# A nanobody against acyl carrier protein: the helical face and its acidic rim

## The covered surface

The binder covered a mostly helical face of its target, with a greasy centre and an acidic edge. The target was an acyl carrier protein from Bacillota (the sequence may be one domain of it), the small protein that carries growing chains during fatty acid synthesis. The binder was a nanobody of 119 residues, numbered here sequentially along the chain. Structures and outcomes alike were computed: a model predicted each complex, and its own scoring of the interface ranked the designs, with nothing measured in a laboratory.

Target sequence: MRNKILQILKENVFELLNKDIDENTKLISTGYLESFDVINLITLFEKEFNIDIKLEEIELSSFETVIAMEELIKYYVK

Starting nanobody sequence: QVQLVESGGGLVQAGGSLRLSCGASGTVSRIAFLGWYRQASGKQRELVASILLPDFTEYADSVKGRFTISRDNAKNTVYLQMNSLKPEDTAVYYCKAQVIRRREIYDYWGQGTQVTVSS

Predicted starting complex, target first:
């Protein structure tokens, strides 16, 4: 799961194209992810993992790191 | 389709307050972003305040400490509390929503509400 999340980030977030990131890299507080990126990632995660994320239940901190994103996705994967 | 309807605009003296509302109606899927933009005569439309997801807020520097954005998730409504209004806040205020539907992102705009701040 983590490697797929890292792949999606590197392929779809322009700011990360030439950055070496890992599962602990801060992505929100650093400014690497902007509002558009977060919205786009939600659609990509829903598509990749075949899930339906309830937007009213998630916080921006769920996108701070790959670990946080994995925790979010695992909550919806059955 | 989603329709956005702004309300709460009007004429107010400098130093006064207004509360704008933007209600979303129609076939609403999931709203990921709600924002207030404004456009003064002869200027470009600019972002004033936004909410990403349920609770991440951002503000233009010109309104920080004076304006507060909030939302009521049950009603799909966003509010803009505008305090300590200045004549330079005079503009048409627009509501914007970005909605995720069928794994696509759709933008919707309201028709706008006039805010006029007299000196």
């Amino acid at each position: 799961m983590r490697n797929k999340i890292l792949q999606i980030l590197k392929e779809n977030v322009f700011e990360l194209l030439n950055k070496d990131i890992d599962e602990n890299t801060k992505l929100i507080s650093t400014g690497y992810l902007e509002s558009f990126d977060v919205i786009n990632l939600i659609t990509l995660f829903e598509k990749e993992f075949n899930i339906d994320i309830k937007l009213e239940e998630i916080e921006l901190s769920s996108f701070e790191t790959v670990i946080a994103m994995e925790e979010l996705i695992k909550y919806y994967v059955k | 389709q989603v329709q956005l309807v702004e309300s709460g605009g009007g004429l107010v003296q400098a130093g006064g307050s207004l509360r704008l509302s933007c209600g979303a109606s129609g076939t609403v899927s999931r709203i990921a972003f709600l924002g207030w933009y404004r456009q003064a005569s002869g200027k470009q439309r600019e972002l004033v305040a936004s909410i990403l997801l349920p609770d991440f807020t951002e503000y233009a520097d010109s309104v920080k400490g004076r304006f507060t954005i909030s939302r009521d998730n049950a009603k799909n409504t966003v509010y803009l509390q505008m305090n300590s209004l200045k004549p330079e806040d005079t503009a048409v205020y627009y509501c914007k929503a970005q909605v995720i539907r069928r794994r696509e992102i759709y933008d919707y705009w309201g028709q706008g509400t006039q805010v006029t701040v007299s000196s």

On the target, S35, V38, I39, I42 and T43 lay along one helix, with E46 and K47 further on. D52 and I53 sat in a loop, L55 and E56 in a short helix, I58 and E59 in a second loop, and L60 and F63 in the helix after it.

In the starting model, CDR1 of the binder placed R30 in a salt bridge with target E46 and in a hydrogen bond to the backbone of I53, while A32 and F33 lay against I39. From CDR2, L52 met S35, V38 and I39, L53 met I58 and L60, P54 met E56 and I58, and F56 met L60. From CDR3, I100 reached I39, I42, T43 and L55, I105 reached I39, N40 and T43, Q98 touched I39, and R103 lay along E46 and K47 with a hydrogen bond to N50. This was the first baseline.

## CDR2 and CDR3 over the central helix

The first step combined L53R/P54R in CDR2 with R103F/I105V in CDR3. Predicted binding was far weaker, and the baseline stayed as it was. The model no longer settled on a reliable arrangement, so the new contacts could not be read. L53 had been packed on target I58 and L60, and a charged arginine probably suited that oily site poorly, though the four changes cannot be separated.

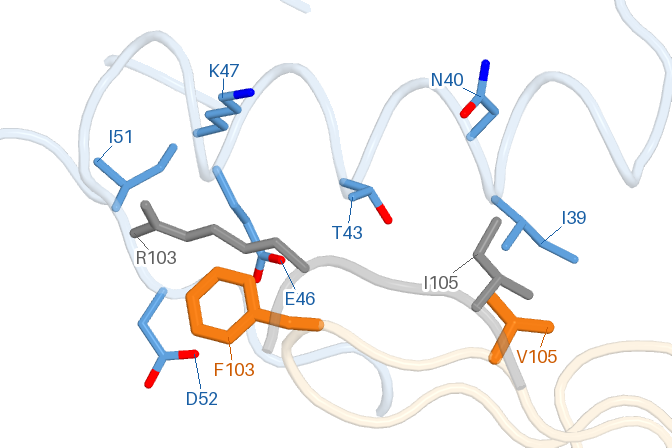
Close-up of R103F and I105V, with the old side chains in gray, the new ones in orange and target residues including I39, T43, E46 and K47 in blue. Throughout, dashed lines are the polar contacts of just the one model drawn; the description keeps to bonds found in a majority of the models.

The next step was a single CDR2 substitution, D55S. Predicted binding was stronger, and S55 was carried into the baseline. Neither the aspartate nor the serine made a steady contact with the target, so the contacts do not explain the gain. One possible reason is that removing a negative charge eased repulsion from the target's acidic edge.

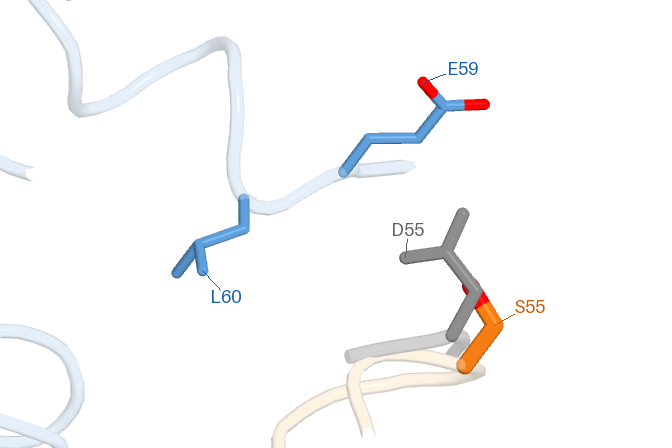
Close-up of D55S, with target residues E59 and L60.

The third step brought together R30K/A32P in CDR1, L52K in CDR2 and I100V in CDR3. Predicted binding was far weaker, and the baseline did not change. Again the placement of the binder became uncertain. L52 had rested on target S35, V38 and I39, where a charged lysine was likely a poor replacement for leucine; the share of the other three changes is unknown.

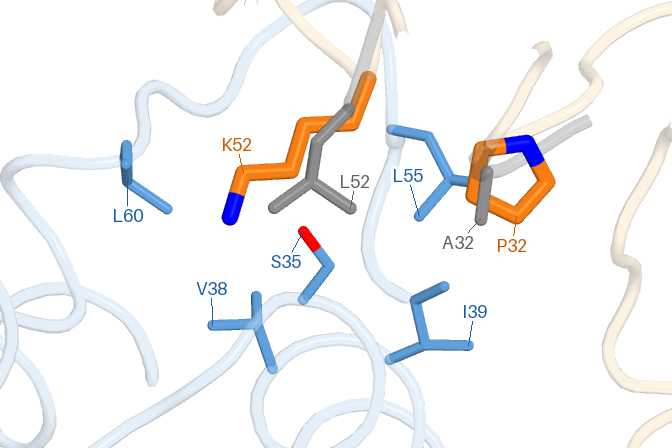
Close-up of L52K and A32P, the variant laid onto the earlier design's pose, with target residues including S35, V38 and I39.

## CDR2 beside the acidic loop

The substitution P54R followed, alone. Predicted binding was stronger, and R54 joined the baseline. The proline had packed on target E56 and I58; the arginine instead packed on E59 and formed a salt bridge with it, and the neighbouring L52 gained contact with L60. The likely reason is plain charge pairing, a positive side chain meeting a negative one.

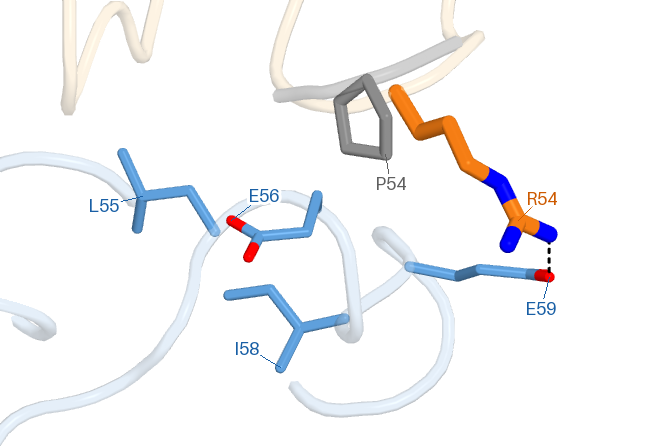
Close-up of P54R, with target residues L55, E56, I58 and E59.

F56Y came next, also alone. Predicted binding was essentially unchanged, so F56 remained in the baseline. Both side chains packed on target L60, and since both are aromatic and similar in size, the near tie is unsurprising.

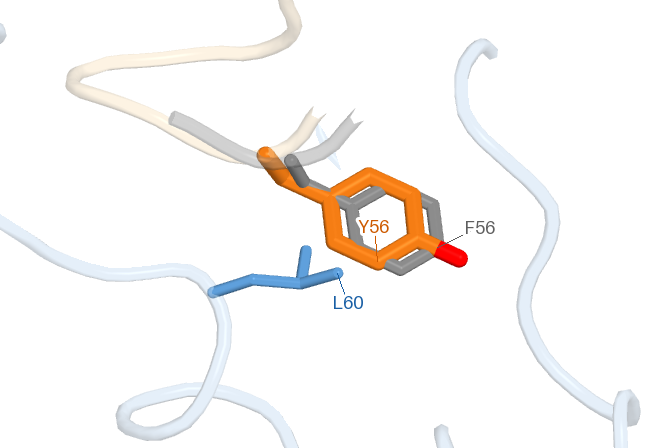
Close-up of F56Y, with target residue L60.

The sixth step joined V28T in CDR1, F56Y in CDR2 and R101L/R103Y in CDR3. Predicted binding was stronger, and all four substitutions entered the baseline. Positions 28 and 101 had no steady target contact before or after, and Y56 kept the packing on L60. At position 103 the arginine had, by then, touched E46 and K47, hydrogen-bonded to N50 and to the backbone of I51, and paired with D52; the tyrosine kept only the packing on E46 and K47. Elsewhere, R30 gained a salt bridge with D52, and L53 gained contacts with I42 and F63. Removing the arginine may have freed the acidic D52 to pair with R30, but the gain belongs to the set, not to any one member.

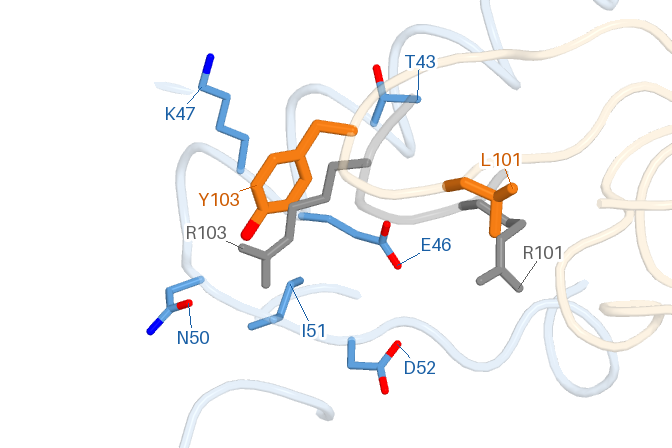
Close-up of R103Y and R101L, with target residues including E46, K47, N50 and D52.

## The hydrophobic centre around I39 and I42

A further combination carried L53M/Y56M in CDR2 and Q98Y/I100F in CDR3. Predicted binding was far weaker, and the baseline held. No dependable arrangement emerged from the model. The baseline residues had packed on I42, I58 and F63 (L53), L60 (Y56), I39 (Q98), and I39, I42, T43 and L55 (I100). Larger aromatic groups at 98 and 100 may have crowded the centre, but this step alone could not show which change mattered.

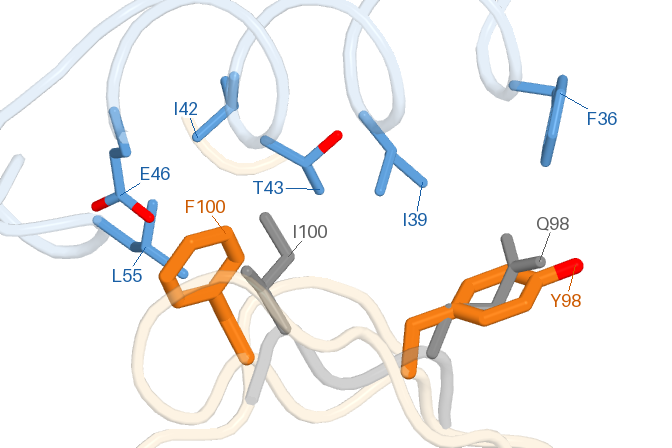
Close-up of I100F and Q98Y, the variant laid onto the earlier design's pose, with target residues including I39, I42, T43 and L55.

L53Y then stood by itself. Predicted binding was far weaker, leaving L53 in place. The tyrosine touched V38, I42 and I58 but gave up F63. Around it, L52 lost L60, while R54 lost its packing on E59 and its backbone-to-backbone hydrogen bond with I58, gaining only a hydrogen bond to the backbone of E56. A larger side chain probably displaced its neighbours.

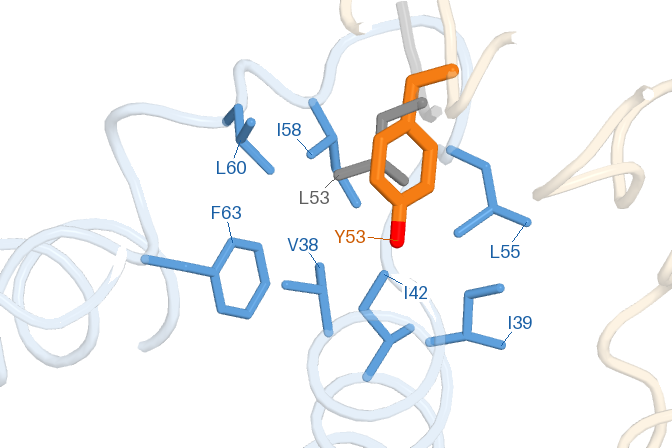
Close-up of L53Y, with target residues including V38, I42, I58 and F63.

I100F was the next single substitution. Predicted binding was far weaker, and I100 was retained. The phenylalanine still met I39, I42 and L55 but lost T43. Q98 let go of I39, and I105 let go of F36 and T43, while L53 gained L55. The extra bulk likely fitted poorly here, disturbing the CDR3 residues on either side.

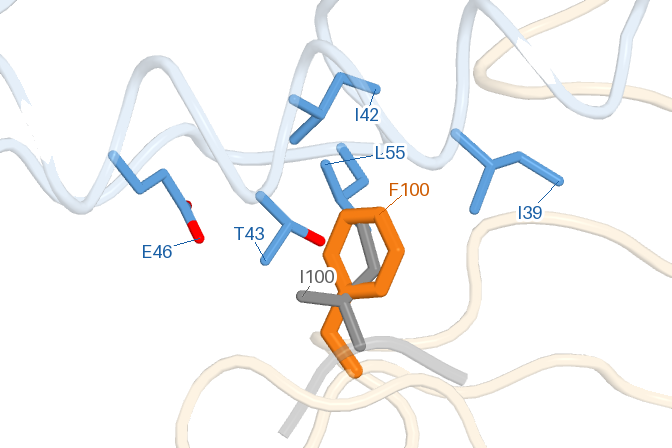
Close-up of I100F, with target residues including I39, I42, T43 and L55.

Another CDR3 position changed with I105Y. Predicted binding was weaker, and the baseline was kept. I105 had packed on F36, I39, N40 and T43; the tyrosine held only I39 and N40. R30 also lost its salt bridge with D52, although L53 gained L60. Tyrosine, bulkier and more polar than isoleucine, seemed less suited to this site.

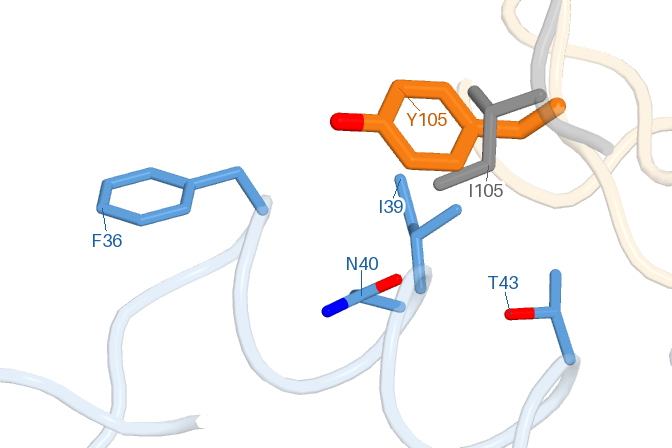
Close-up of I105Y, with target residues F36, I39, N40 and T43.

## The CDR2 leucines and CDR1

The next step was L53D. Predicted binding was far weaker, and L53 stayed. The model lost its firm placement of the binder. The leucine had sat among I42, I58 and F63, where a negatively charged side chain would be expected to fare badly.

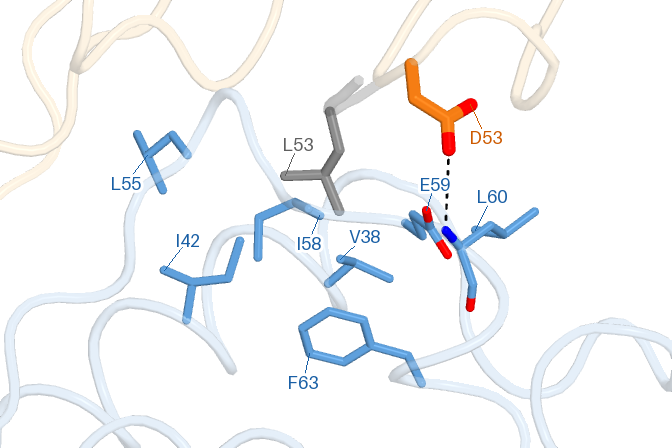
Close-up of L53D, with target residues including I42, I58, E59 and F63.

At the neighbouring position, L52F was introduced. Predicted binding was weaker, and the leucine remained. The phenylalanine kept every contact of its own, with S35, V38, I39 and L60. The losses fell on others: L53 came away from I42 and F63, and Q98 from I39. Aromatic bulk at 52 may have shifted the residues around it.

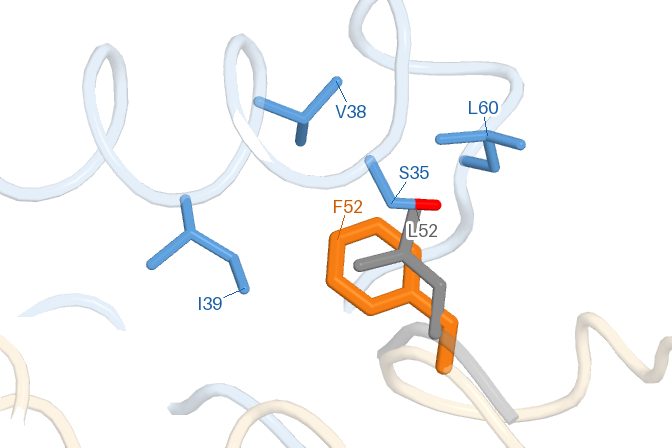
Close-up of L52F, with target residues S35, V38, I39 and L60.

In CDR1, R30Y replaced the arginine. Predicted binding was far weaker, so R30 was kept. The arginine had formed salt bridges with E46 and D52 and a hydrogen bond to the backbone of I53; the tyrosine merely grazed L55. L53 also lost I42 and F63, and R54 lost its backbone-to-backbone hydrogen bond with I58. Without a positive charge, the acidic pair was probably left unanswered.

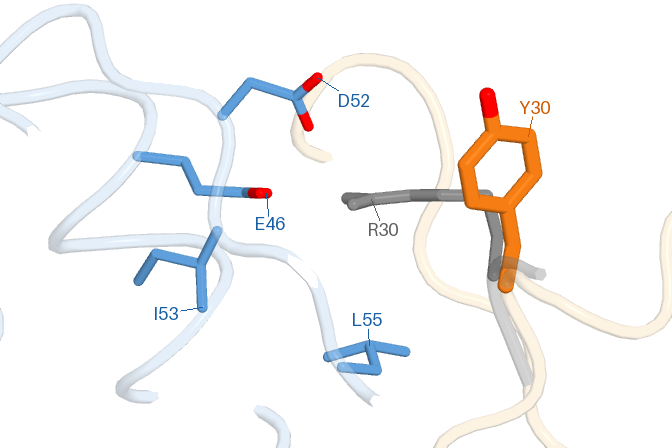
Close-up of R30Y, with target residues E46, D52, I53 and L55.

F33P, also in CDR1, was a lone substitution. Predicted binding was far weaker, and F33 was retained. The phenylalanine had packed on I39; with proline, the model gave no trustworthy contacts. Proline lacks the aromatic ring and stiffens the chain, either of which could have mattered.

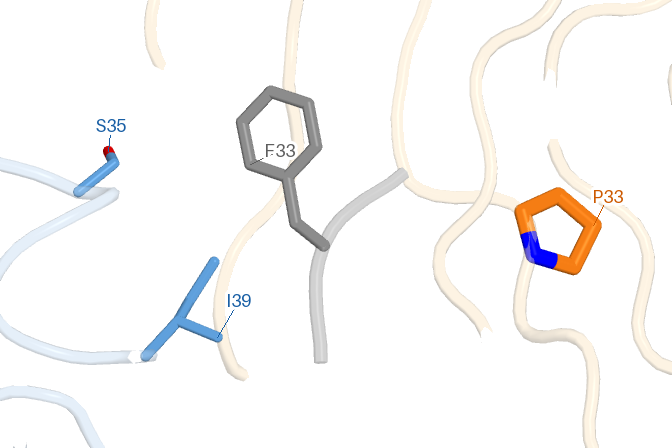
Close-up of F33P, the variant laid onto the earlier design's pose, with target residues S35 and I39.

## The charged rim at E46, D52 and E59

The following step combined T28V/F33Y in CDR1 with R54P/S55V in CDR2. Predicted binding was weaker, and the baseline stood. Position 28 stayed free of steady contact, and Y33 still packed on I39. P54 touched E56 but lost the salt bridge and packing with E59 and the backbone hydrogen bond with I58, while V55 lost the serine's hydrogen bond to E59. R30 lost D52, L52 lost L60, and L53 exchanged F63 for L55. The loss of charge pairing at E59 is a plausible cause, though not an isolated one.

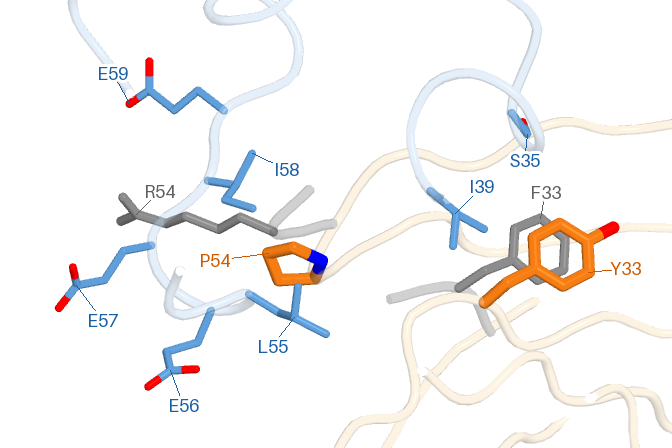
Close-up of R54P and F33Y, with target residues including I39, E56, I58 and E59.

R54P returned in the next step, now with S55D in CDR2 and Y103G/I105V in CDR3. Predicted binding was far weaker, and none of the four was adopted. P54 met I58 but not E59, and D55 had no steady contact. G103 only brushed T43, where the tyrosine had packed on E46 and K47, and V105 retained I39 alone. A32 also lost I39, L52 lost L60 and L53 lost F63. Smaller side chains at 103 and 105 probably left less surface covered, alongside the lost pairing at E59.

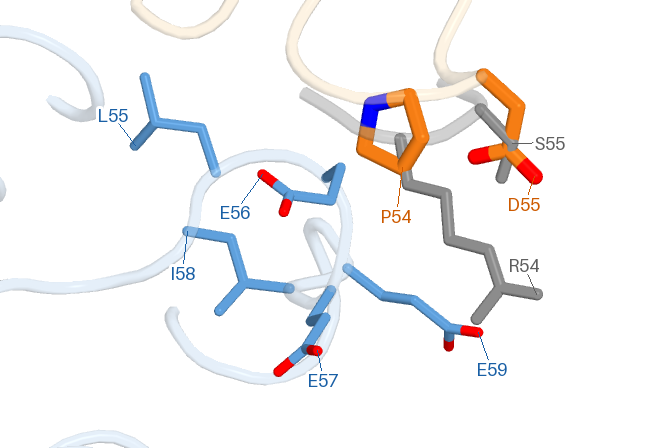
Close-up of R54P and S55D, with target residues including E56, E57, I58 and E59.

R30F placed a different aromatic residue in CDR1. Predicted binding was weaker, and the arginine was kept. Phenylalanine packed on L55 and E56, but the salt bridges with E46 and D52 and the hydrogen bond to the backbone of I53 were gone. L53 gained L55 and lost I42, A32 lost I39, and L52 lost L60. New packing apparently did not repay the lost charge pairing.

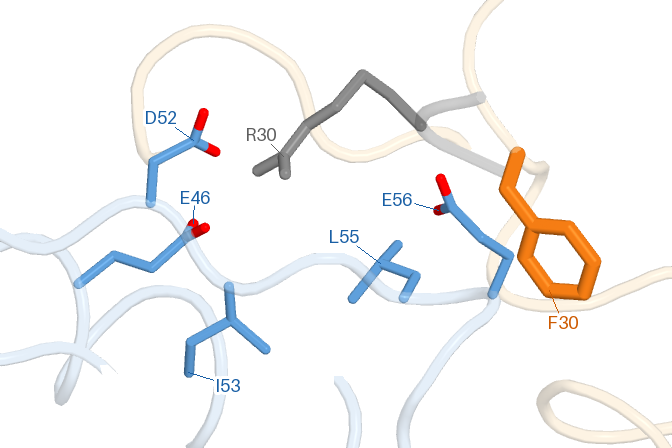
Close-up of R30F, with target residues E46, D52, I53, L55 and E56.

A four-part step then joined I31S in CDR1, L52P in CDR2 and I100V/Y103R in CDR3. Predicted binding was far weaker, and the baseline was unaltered. The predicted complex was too uncertain to read. I31 had only skimmed L55, but L52, I100 and Y103 had all carried substantial packing. Losing leucine's bulk at 52 may have contributed, without being separable from the rest.

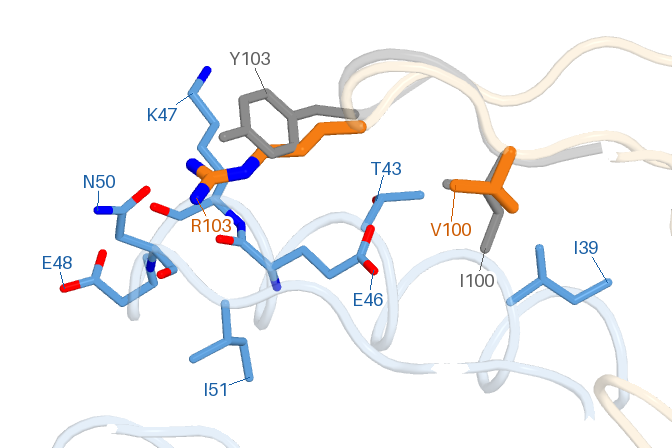
Close-up of I100V and Y103R, the variant laid onto the earlier design's pose, with target residues including I39, T43, E46 and K47.

L52Y put a second aromatic residue at position 52. Predicted binding was weaker, and L52 remained. The tyrosine kept S35 and L60 but lost V38 and I39. L53 lost F63, S55 lost its hydrogen bond to E59, and Q98 lost I39. As with phenylalanine, the larger ring seemed a poorer fit than leucine.

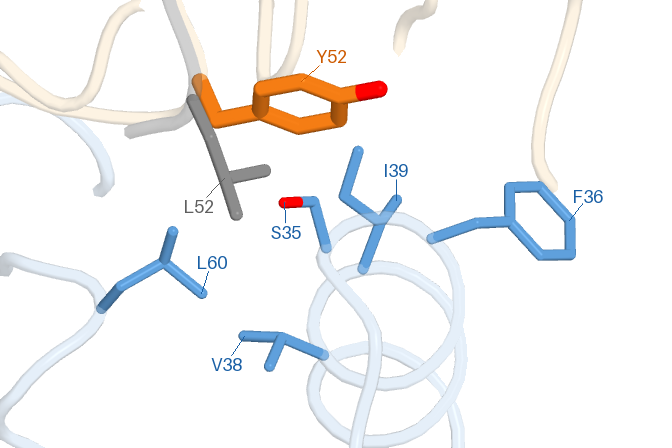
Close-up of L52Y, with target residues including S35, V38, I39 and L60.

## The resulting interface

The best design was therefore the baseline set at the sixth step. It differed from the start by V28T/P54R/D55S/F56Y/R101L/R103Y, and its predicted binding was far stronger than that of the starting nanobody.

Final nanobody sequence: QVQLVESGGGLVQAGGSLRLSCGASGTTSRIAFLGWYRQASGKQRELVASILLRSYTEYADSVKGRFTISRDNAKNTVYLQMNSLKPEDTAVYYCKAQVILRYEIYDYWGQGTQVTVSS

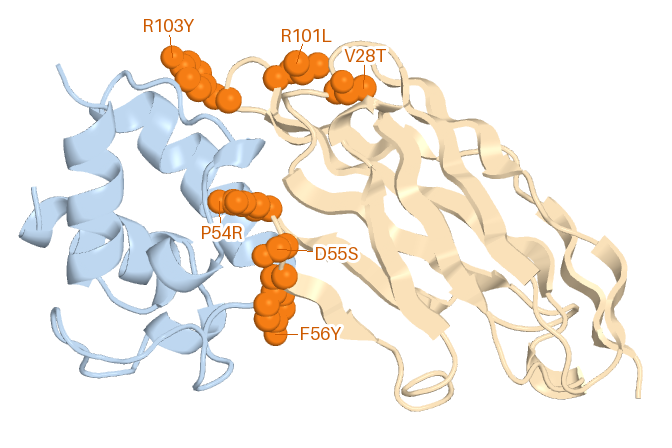
The whole final complex, target in pale blue and binder in pale orange, with the side chains that differ from the start as orange spheres.

## What this target favored in a binder

The predictions favored a compact hydrophobic core ringed by positive charge. Binder positions 52, 53, 100 and 105 carried the core, against the target's I39, I42, I58, L60 and F63 and their neighbours. Leucine served best at 52 and 53, and isoleucine at 100 and 105. Aromatic replacements lowered predicted binding at all four when made alone, even where much of the residue's own contact survived, because neighbouring contacts slipped. An acidic residue at 53 did so too. Valine at 100 or 105 appeared only in weaker combinations, so its own effect is unresolved.

At the rim, the predictions favored arginine at 30, facing E46 and D52, and at 54, facing E59. Both uncharged aromatics at 30 were weaker. Arginine at 54 helped on its own, and the two combinations that reversed it were weaker, though other changes accompanied them. Serine was better than aspartate at 55, for reasons the contacts leave open.

F33 was worth keeping against I39, since proline there was costly; tyrosine kept the contact but was seen only in a weaker combination. Position 56 accepted phenylalanine or tyrosine equally against L60. Tyrosine at 103, packed on E46 and K47, belonged to a successful set, but its separate value was never isolated.

For this face, then, the predictions advise medium-sized aliphatic side chains in the centre and positive charge opposite the acids, and they caution against charge or added bulk in the core and against giving up the arginine at 30.